# Refining a minibinder against the transcriptional repressor DicA

The target is the transcriptional repressor DicA from Cyanophyceae, or possibly one domain of it.

Target sequence: MAQADVTKFGTPVRPTNLIGPQVRYLRERLGLTQDELAGRLSRYGLELDYVKIGQIENGKRRVIDWELVGFARALGVSVDWLLYGDEGRL

Starting minibinder, 63 residues: MSYRERLERAIRELGVSDDDFYVKLARRHLDNAERYINDPEKFKAYMEMVINVLEYIKAQQEQ

The predicted pose of the binder on its target:
């Protein structure tokens, strides 16, 4: 019975990643293509090309913890902002 | 119609639970827009993020 709420609405309750829409919003606000964001991420040791970034933005690909930090640095926001749309919560 | 009324109508039309992570995120962005009412750039940014999250929820329902 624990999973009944997911089927009530026909959509998954748990997304593949939490930050996809925030990454897309910030990237577009900064005027960056996905390929330009990939270039920024490589400076932080992340091997994410524009295809993978698009998958992350659209909720098709997981984000692991050091990638989350890299996105935050590349986009100029805190990790808390990427997760919850708030700064200074930590 | 207020922005809050527009948001709650949109959530109802999407048929998504109040416990959904992105429903909570959209409401949080609206709360932040109100918090930054005196900063037009942040206010506009948070309102745009409300729309972005709603569009994301809608896109996910097609899977």
């Amino acid at each position: 019975m624990a999973q009944a709420d997911v089927t009530k609405f026909g959509t998954p309750v748990r997304p593949t990643n939490l930050i996809g829409p925030q990454v897309r919003y910030l990237r577009e606000r900064l005027g960056l293509t996905q390929d330009e964001l990939a270039g920024r991420l490589s400076r932080y040791g992340l091997e994410l090309d524009y295809v993978k970034i698009g998958q992350i933005e659209n909720g098709k690909r997981r984000v692991i913890d050091w990638e989350l930090v890299g996105f935050a640095r590349a986009l100029g926001v805190s990790v808390d902002w990427l997760l919850y749309g708030d700064e200074g919560r930590l | 119609m207020s922005y809050r009324e527009r948001l709650e109508r949109a959530i109802r039309e999407l048929g998504v639970s109040d416990d959904d992570f992105y429903v909570k995120l959209a409401r949080r962005h609206l709360d932040n827009a109100e918090r930054y009412i005196n900063d037009p750039e942040k206010f506009k940014a948070y309102m745009e993020m409300v729309i972005n999250v709603l569009e994301y929820i809608k896109a996910q329902q097609e899977q």

The site centres on a largely hydrophobic surface formed by the target's Pro15, Leu18, Pro21, Tyr25 and Tyr84, bordered by polar residues such as Asn58 and Asp86. The binder meets it with its second and third helices. All structures and effects on binding described here are computed predictions, not laboratory measurements. Each trial makes one or more swaps in the baseline, the best binder so far, and is judged against it.

Trial 1. Y22F/M49L/N52L/Y56F is predicted to boost binding and becomes the baseline. The binder shifts, and its Phe22 keeps touching target Pro15, Leu18 and Pro21 while giving up tyrosine's hydrogen bonds. Binder Leu49 retains methionine's partners, Leu52 trades a hydrogen bond for packing against target Arg24 and Tyr25, and binder Phe56 extends its reach to target Asn17, Gly20, Glu57 and Gly59. A salt bridge also forms between binder Glu55 and target Arg24. Nonpolar packing seems to suit this surface, though no single swap can take the credit.

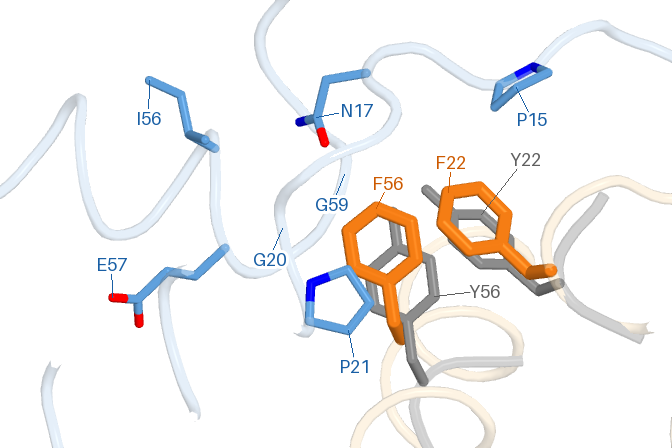
Y56F and Y22F, with old side chains in gray, new ones in orange, and target residues including Pro15, Pro21 and Glu57 in blue. These views use one predicted model apiece and draw its polar contacts as dashes; the text goes by what most predictions agree on, which may be fewer bonds.

Trial 2. L49F/F56V is predicted to diminish binding sharply, and the binder can no longer be placed reliably. Valine probably cannot cover the surface that binder Phe56 spans between target Pro21 and Asn58, while phenylalanine at position 49 may crowd target Tyr25 and Trp81. Either swap could be responsible.

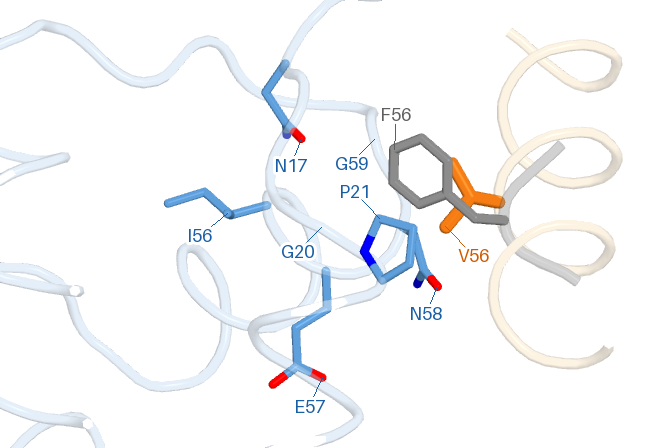
F56V beside target Asn17, Gly20, Pro21 and Asn58.

Trial 3. With F21R/F22E/K24R/F56Y, predicted binding falls steeply. No dependable complex emerges, so only the old contacts offer clues. Binder Phe21 lies against target Leu18 and Tyr84, and binder Phe22 against target Pro15, Leu18 and Pro21. Burying charges there would strip them of water without supplying a partner, a plausible cause among these swaps.

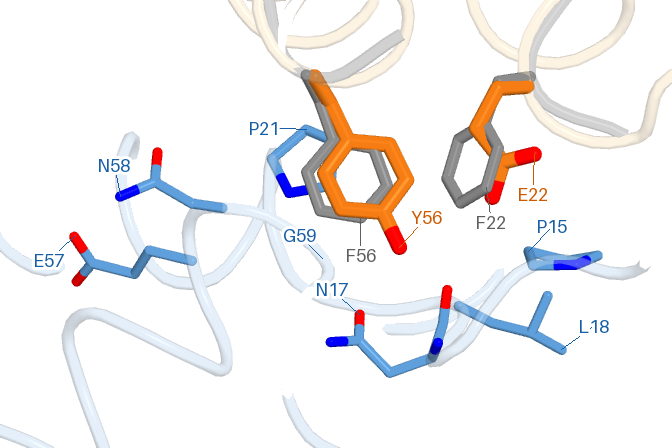
F56Y and F22E, superimposed on the baseline complex, near target Pro15, Leu18, Pro21 and Asn58.

Trial 4. F22Y/A59G leaves predicted binding about the same, so the baseline stays. Binder Tyr22 regains a hydrogen bond to the backbone of target Asn17 but leaves Leu18, and binder Gly59 loses alanine's contact with target Asn58. The binder also shifts, and its gains and losses may simply cancel.

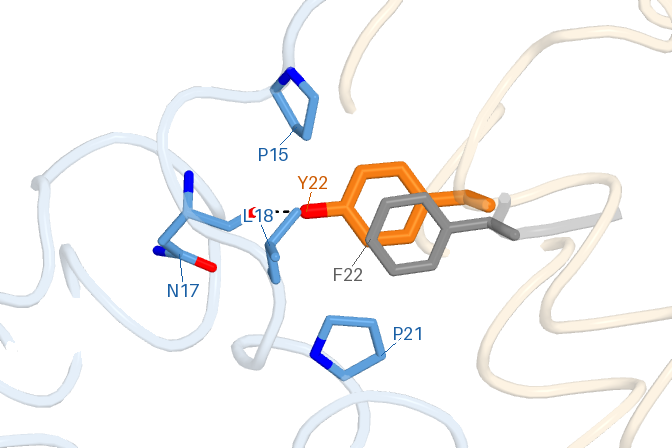
F22Y among target Pro15, Asn17, Leu18 and Pro21.

Trial 5. The single swap L25F is predicted to diminish binding. The new ring rests on target Tyr84, as leucine does, but the binder's Phe21 and Arg28 both lose their packing against that tyrosine. The larger side chain appears to displace its neighbours without finding a new partner.

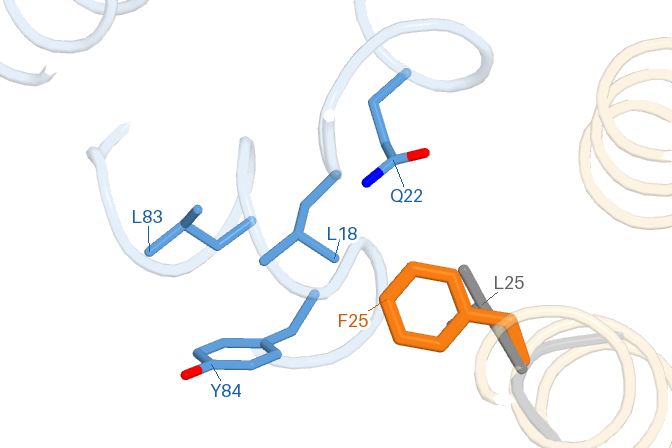
L25F near target Leu18, Gln22 and Tyr84, with the baseline binder superimposed on the new complex.

Trial 6. L52F is predicted to diminish binding greatly, leaving the binder's position uncertain. In the baseline, binder Leu52 fits against target Arg24 and Tyr25. Phenylalanine is also hydrophobic, so the trouble is probably the size and shape of its rigid ring.

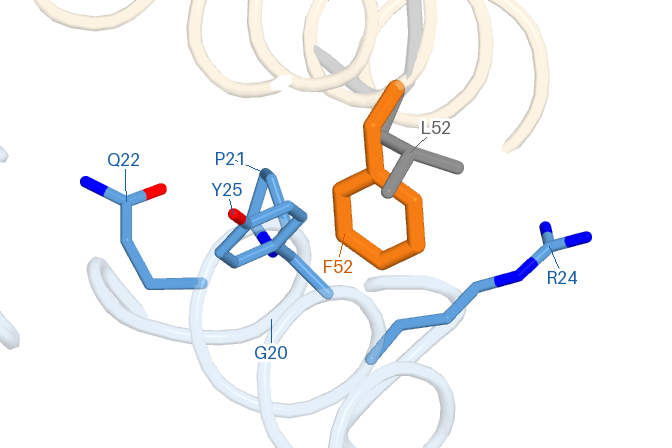
L52F, overlaid on the baseline complex, beside target Pro21, Arg24 and Tyr25.

Trial 7. A boost in binding is predicted for F21W, which joins the baseline. Tryptophan keeps the contacts with target Leu18 and Tyr84 and also reaches Leu90, at the end of the target chain. Elsewhere, the backbone of binder Gln60 gains a hydrogen bond to target Lys60, while binder Arg28 and Ala45 lose their packing on target Tyr84 and Tyr25, respectively. Here a larger ring seems to have both room and another hydrophobic partner.

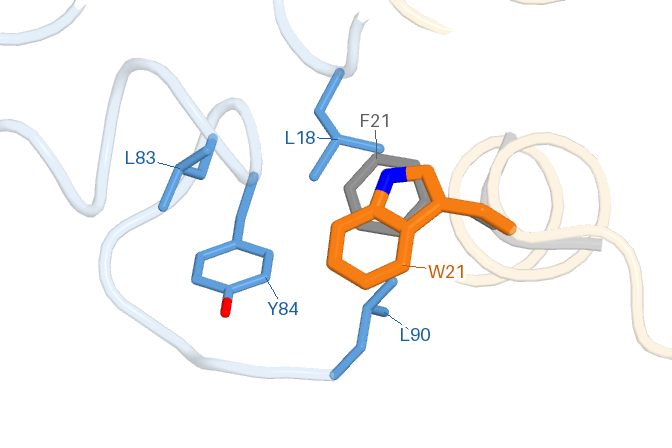
F21W with target Leu18, Leu83, Tyr84 and Leu90.

Trial 8. A59T is predicted to diminish binding severely. Like alanine, threonine touches target Asn58 and hydrogen-bonds through its backbone to target Lys60. The losses lie farther away: binder Trp21 and Leu25 part from target Leu90, and binder Arg28 loses its hydrogen bond to the backbone of target Gly88. The local contacts do not explain why.

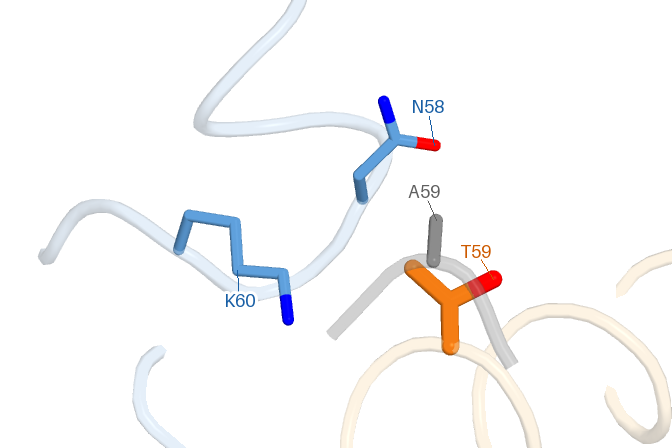
A59T next to target Asn58 and Lys60.

Trial 9. G15T/L49T/L52N/Q60Y brings a large predicted loss of binding, with no trustworthy arrangement of the two proteins. Polar side chains replace the leucines that cover target Tyr25, and a bulky ring replaces the glutamine that hydrogen-bonds to the backbone of target Thr16. Losing glycine may also strain the binder's loop. These possible costs cannot be separated.

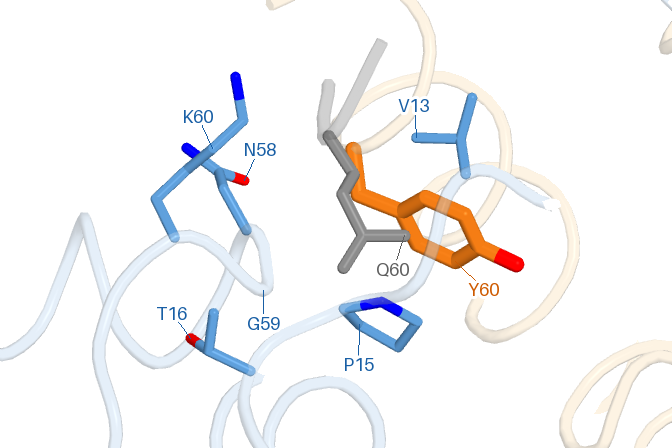
Q60Y near target Pro15, Thr16, Asn58 and Lys60.

Trial 10. L25P/R28K/Y46F/L52Q is also predicted to diminish binding greatly, and where the binder would sit is unclear. Proline lacks the backbone hydrogen that a helix relies on, so it may distort the stretch facing target Tyr84 and Leu90. Lysine may not reproduce arginine's hydrogen bonds to the backbone of target Gly88 and Arg89, and glutamine puts a polar group where binder Leu52 packs.

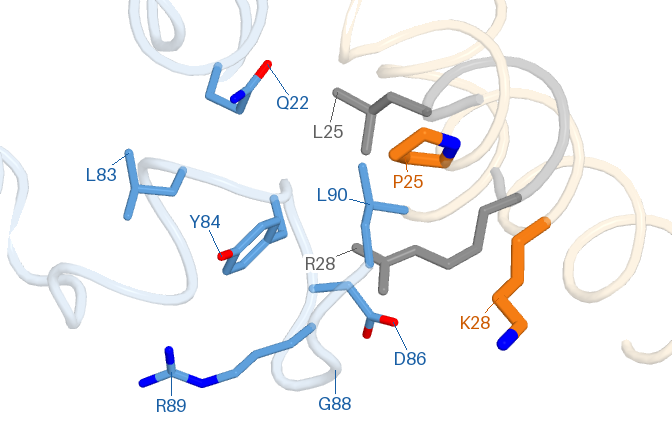
R28K and L25P, superimposed on the baseline complex, near target Tyr84, Asp86, Gly88 and Leu90.

Trial 11. Predicted binding is essentially unchanged by S17P, and the swap is not kept. Neither serine nor proline makes lasting contact with the target here. Proline is probably tolerated because this position lies in a binder loop, with no helix to interrupt.

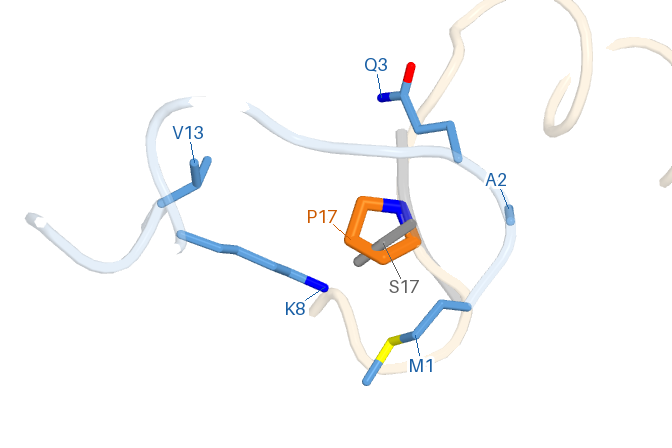
S17P with target Met1, Gln3, Lys8 and Val13.

Trial 12. Y46R is predicted to diminish binding. Tyrosine lies against target Asp86, whereas arginine only grazes target Tyr25 and Trp81 and forms no salt bridge with the aspartate. Despite some new packing elsewhere, binder His29 and Asn32 lose their hydrogen bonds to the target, which may account for the decline. Placing opposite charges near each other does not ensure that they pair.

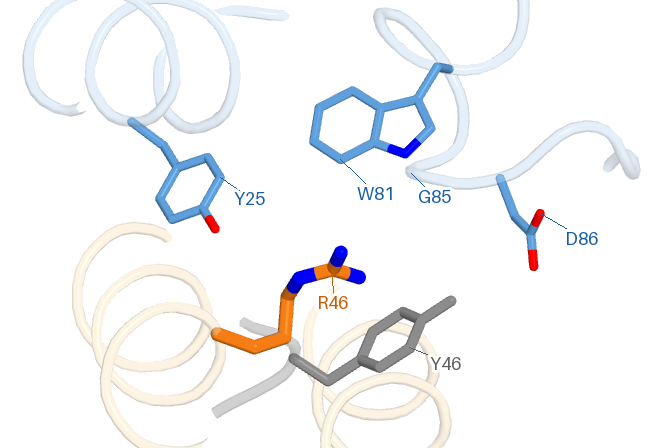
Y46R among target Tyr25, Trp81, Gly85 and Asp86.

Trial 13. For R28L/L52D/A59S/E62V, binding is predicted to diminish drastically, and no reliable complex is found. Leucine's side chain cannot donate the hydrogen bonds that binder Arg28 makes to the target's tail. Aspartate at position 52 puts a charge on a packing surface, which may be costly even with target Arg24 nearby. The swaps' individual shares are unknown.

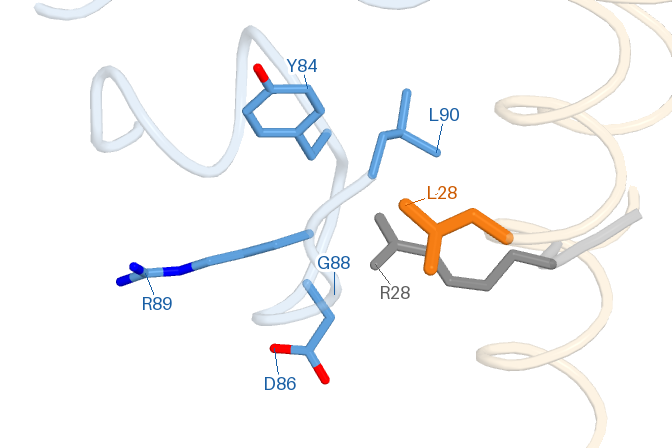
R28L beside target Asp86, Gly88, Arg89 and Leu90.

Trial 14. G15F/F22S/E55W/A59Q strongly diminishes predicted binding. Binder Ser22 only brushes target Pro15, giving up the ring's contacts with target Leu18 and Pro21, and binder Trp55 forfeits the salt bridge to target Arg24. Binder Phe15 finds no stable partner, while Gln59 still touches target Asn58. The binder shifts, and the missing ring and charge pair are likely contributors to the loss.

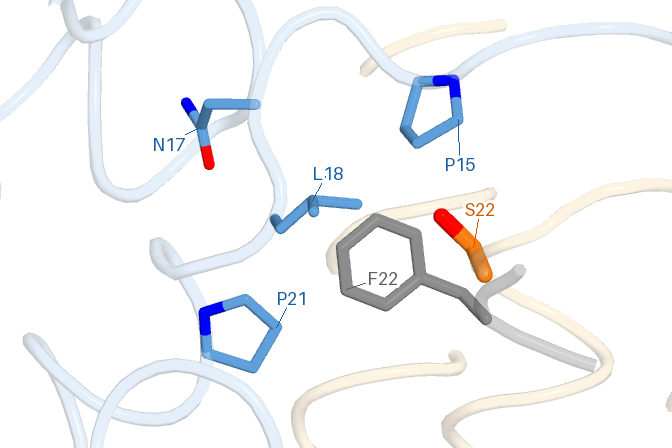
F22S facing target Pro15, Asn17, Leu18 and Pro21.

Trial 15. Binding is predicted to diminish with L14K/R28Q. Binder position 14 has no regular target contact before or after. Binder Gln28 still touches target Leu90 but lacks arginine's hydrogen bonds to the backbone of target Gly88 and Arg89. That is the likelier cause, although lysine could also unsettle the binder's first helix.

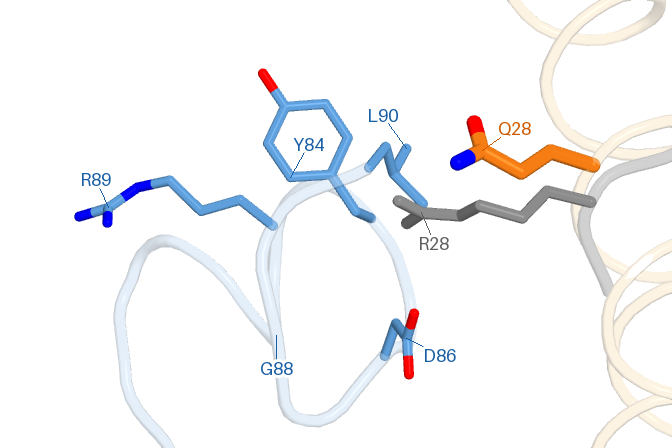
R28Q near target Tyr84, Gly88, Arg89 and Leu90.

Trial 16. V50I/A59T is predicted to boost binding, and both swaps enter the baseline. Binder Thr59 now adds a hydrogen bond to the backbone of target Asn58. Binder Leu49 gains contact with target Gly85 and binder Leu52 with target Pro21, while binder Tyr46 leaves target Asp86. Since A59T alone fares much worse in trial 8, Ile50 makes the difference in this pairing, despite having no lasting target contact. It may adjust how the binder's helices pack together.

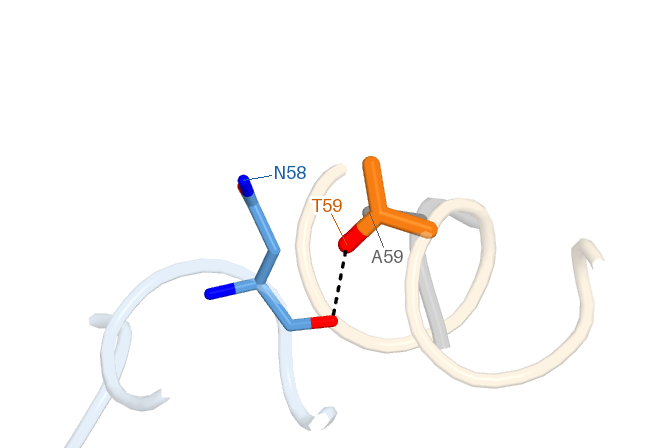
A59T beside target Asn58.

Trial 17. A45F/L52S/T59A/Q60E is predicted to diminish binding heavily. Binder Phe45 gains packing on target Tyr25 and Trp81, but binder Ser52 scarcely reaches target Pro21, Arg24 and Tyr25. Binder Ala59 loses threonine's hydrogen bonds, and Glu60 keeps only a bond to the backbone of target Thr16. The added ring evidently cannot offset the combined losses.

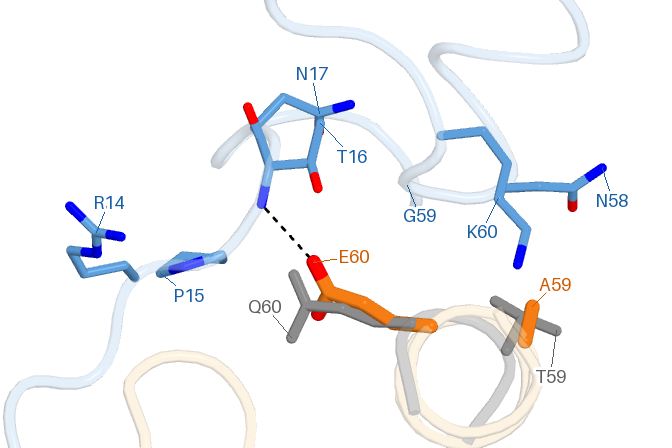
Q60E and T59A near target Pro15, Thr16, Asn58 and Lys60.

The best design is the baseline from trial 16. It carries F21W/Y22F/M49L/V50I/N52L/Y56F/A59T and is predicted to bind far better than the start, with a confidently modelled interface.

Final sequence: MSYRERLERAIRELGVSDDDWFVKLARRHLDNAERYINDPEKFKAYMELIILVLEFIKTQQEQ

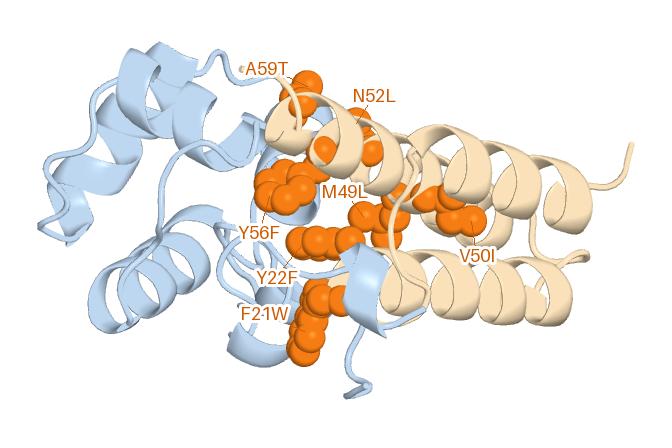
The final complex, with the target in pale blue, the binder in pale orange, and side chains that differ from the start as orange spheres.

Against this target, the predictions favor a hydrophobic centre with carefully sized side chains. On the binder's second helix, that means tryptophan at 21 and leucine at 25 against target Tyr84 and Leu90, and an aromatic ring at 22 over target Pro15 and Pro21. On the third, it means leucines at 49 and 52 against target Tyr25, and phenylalanine at 56 between target Pro21 and Asn58.

Around that centre, they favor polar residues with definite partners: binder Arg28 for target Asp86 and the nearby backbone, binder Glu55 for target Arg24, and binder Gln60 for target Thr16. Binder Thr59 is favored only alongside Ile50. The predictions argue against phenylalanine at 25 or 52 and arginine at 46. Less directly, since these swaps come in groups, they also argue against proline within the second helix, replacing binder Arg28, and putting small polar or charged side chains in the hydrophobic centre.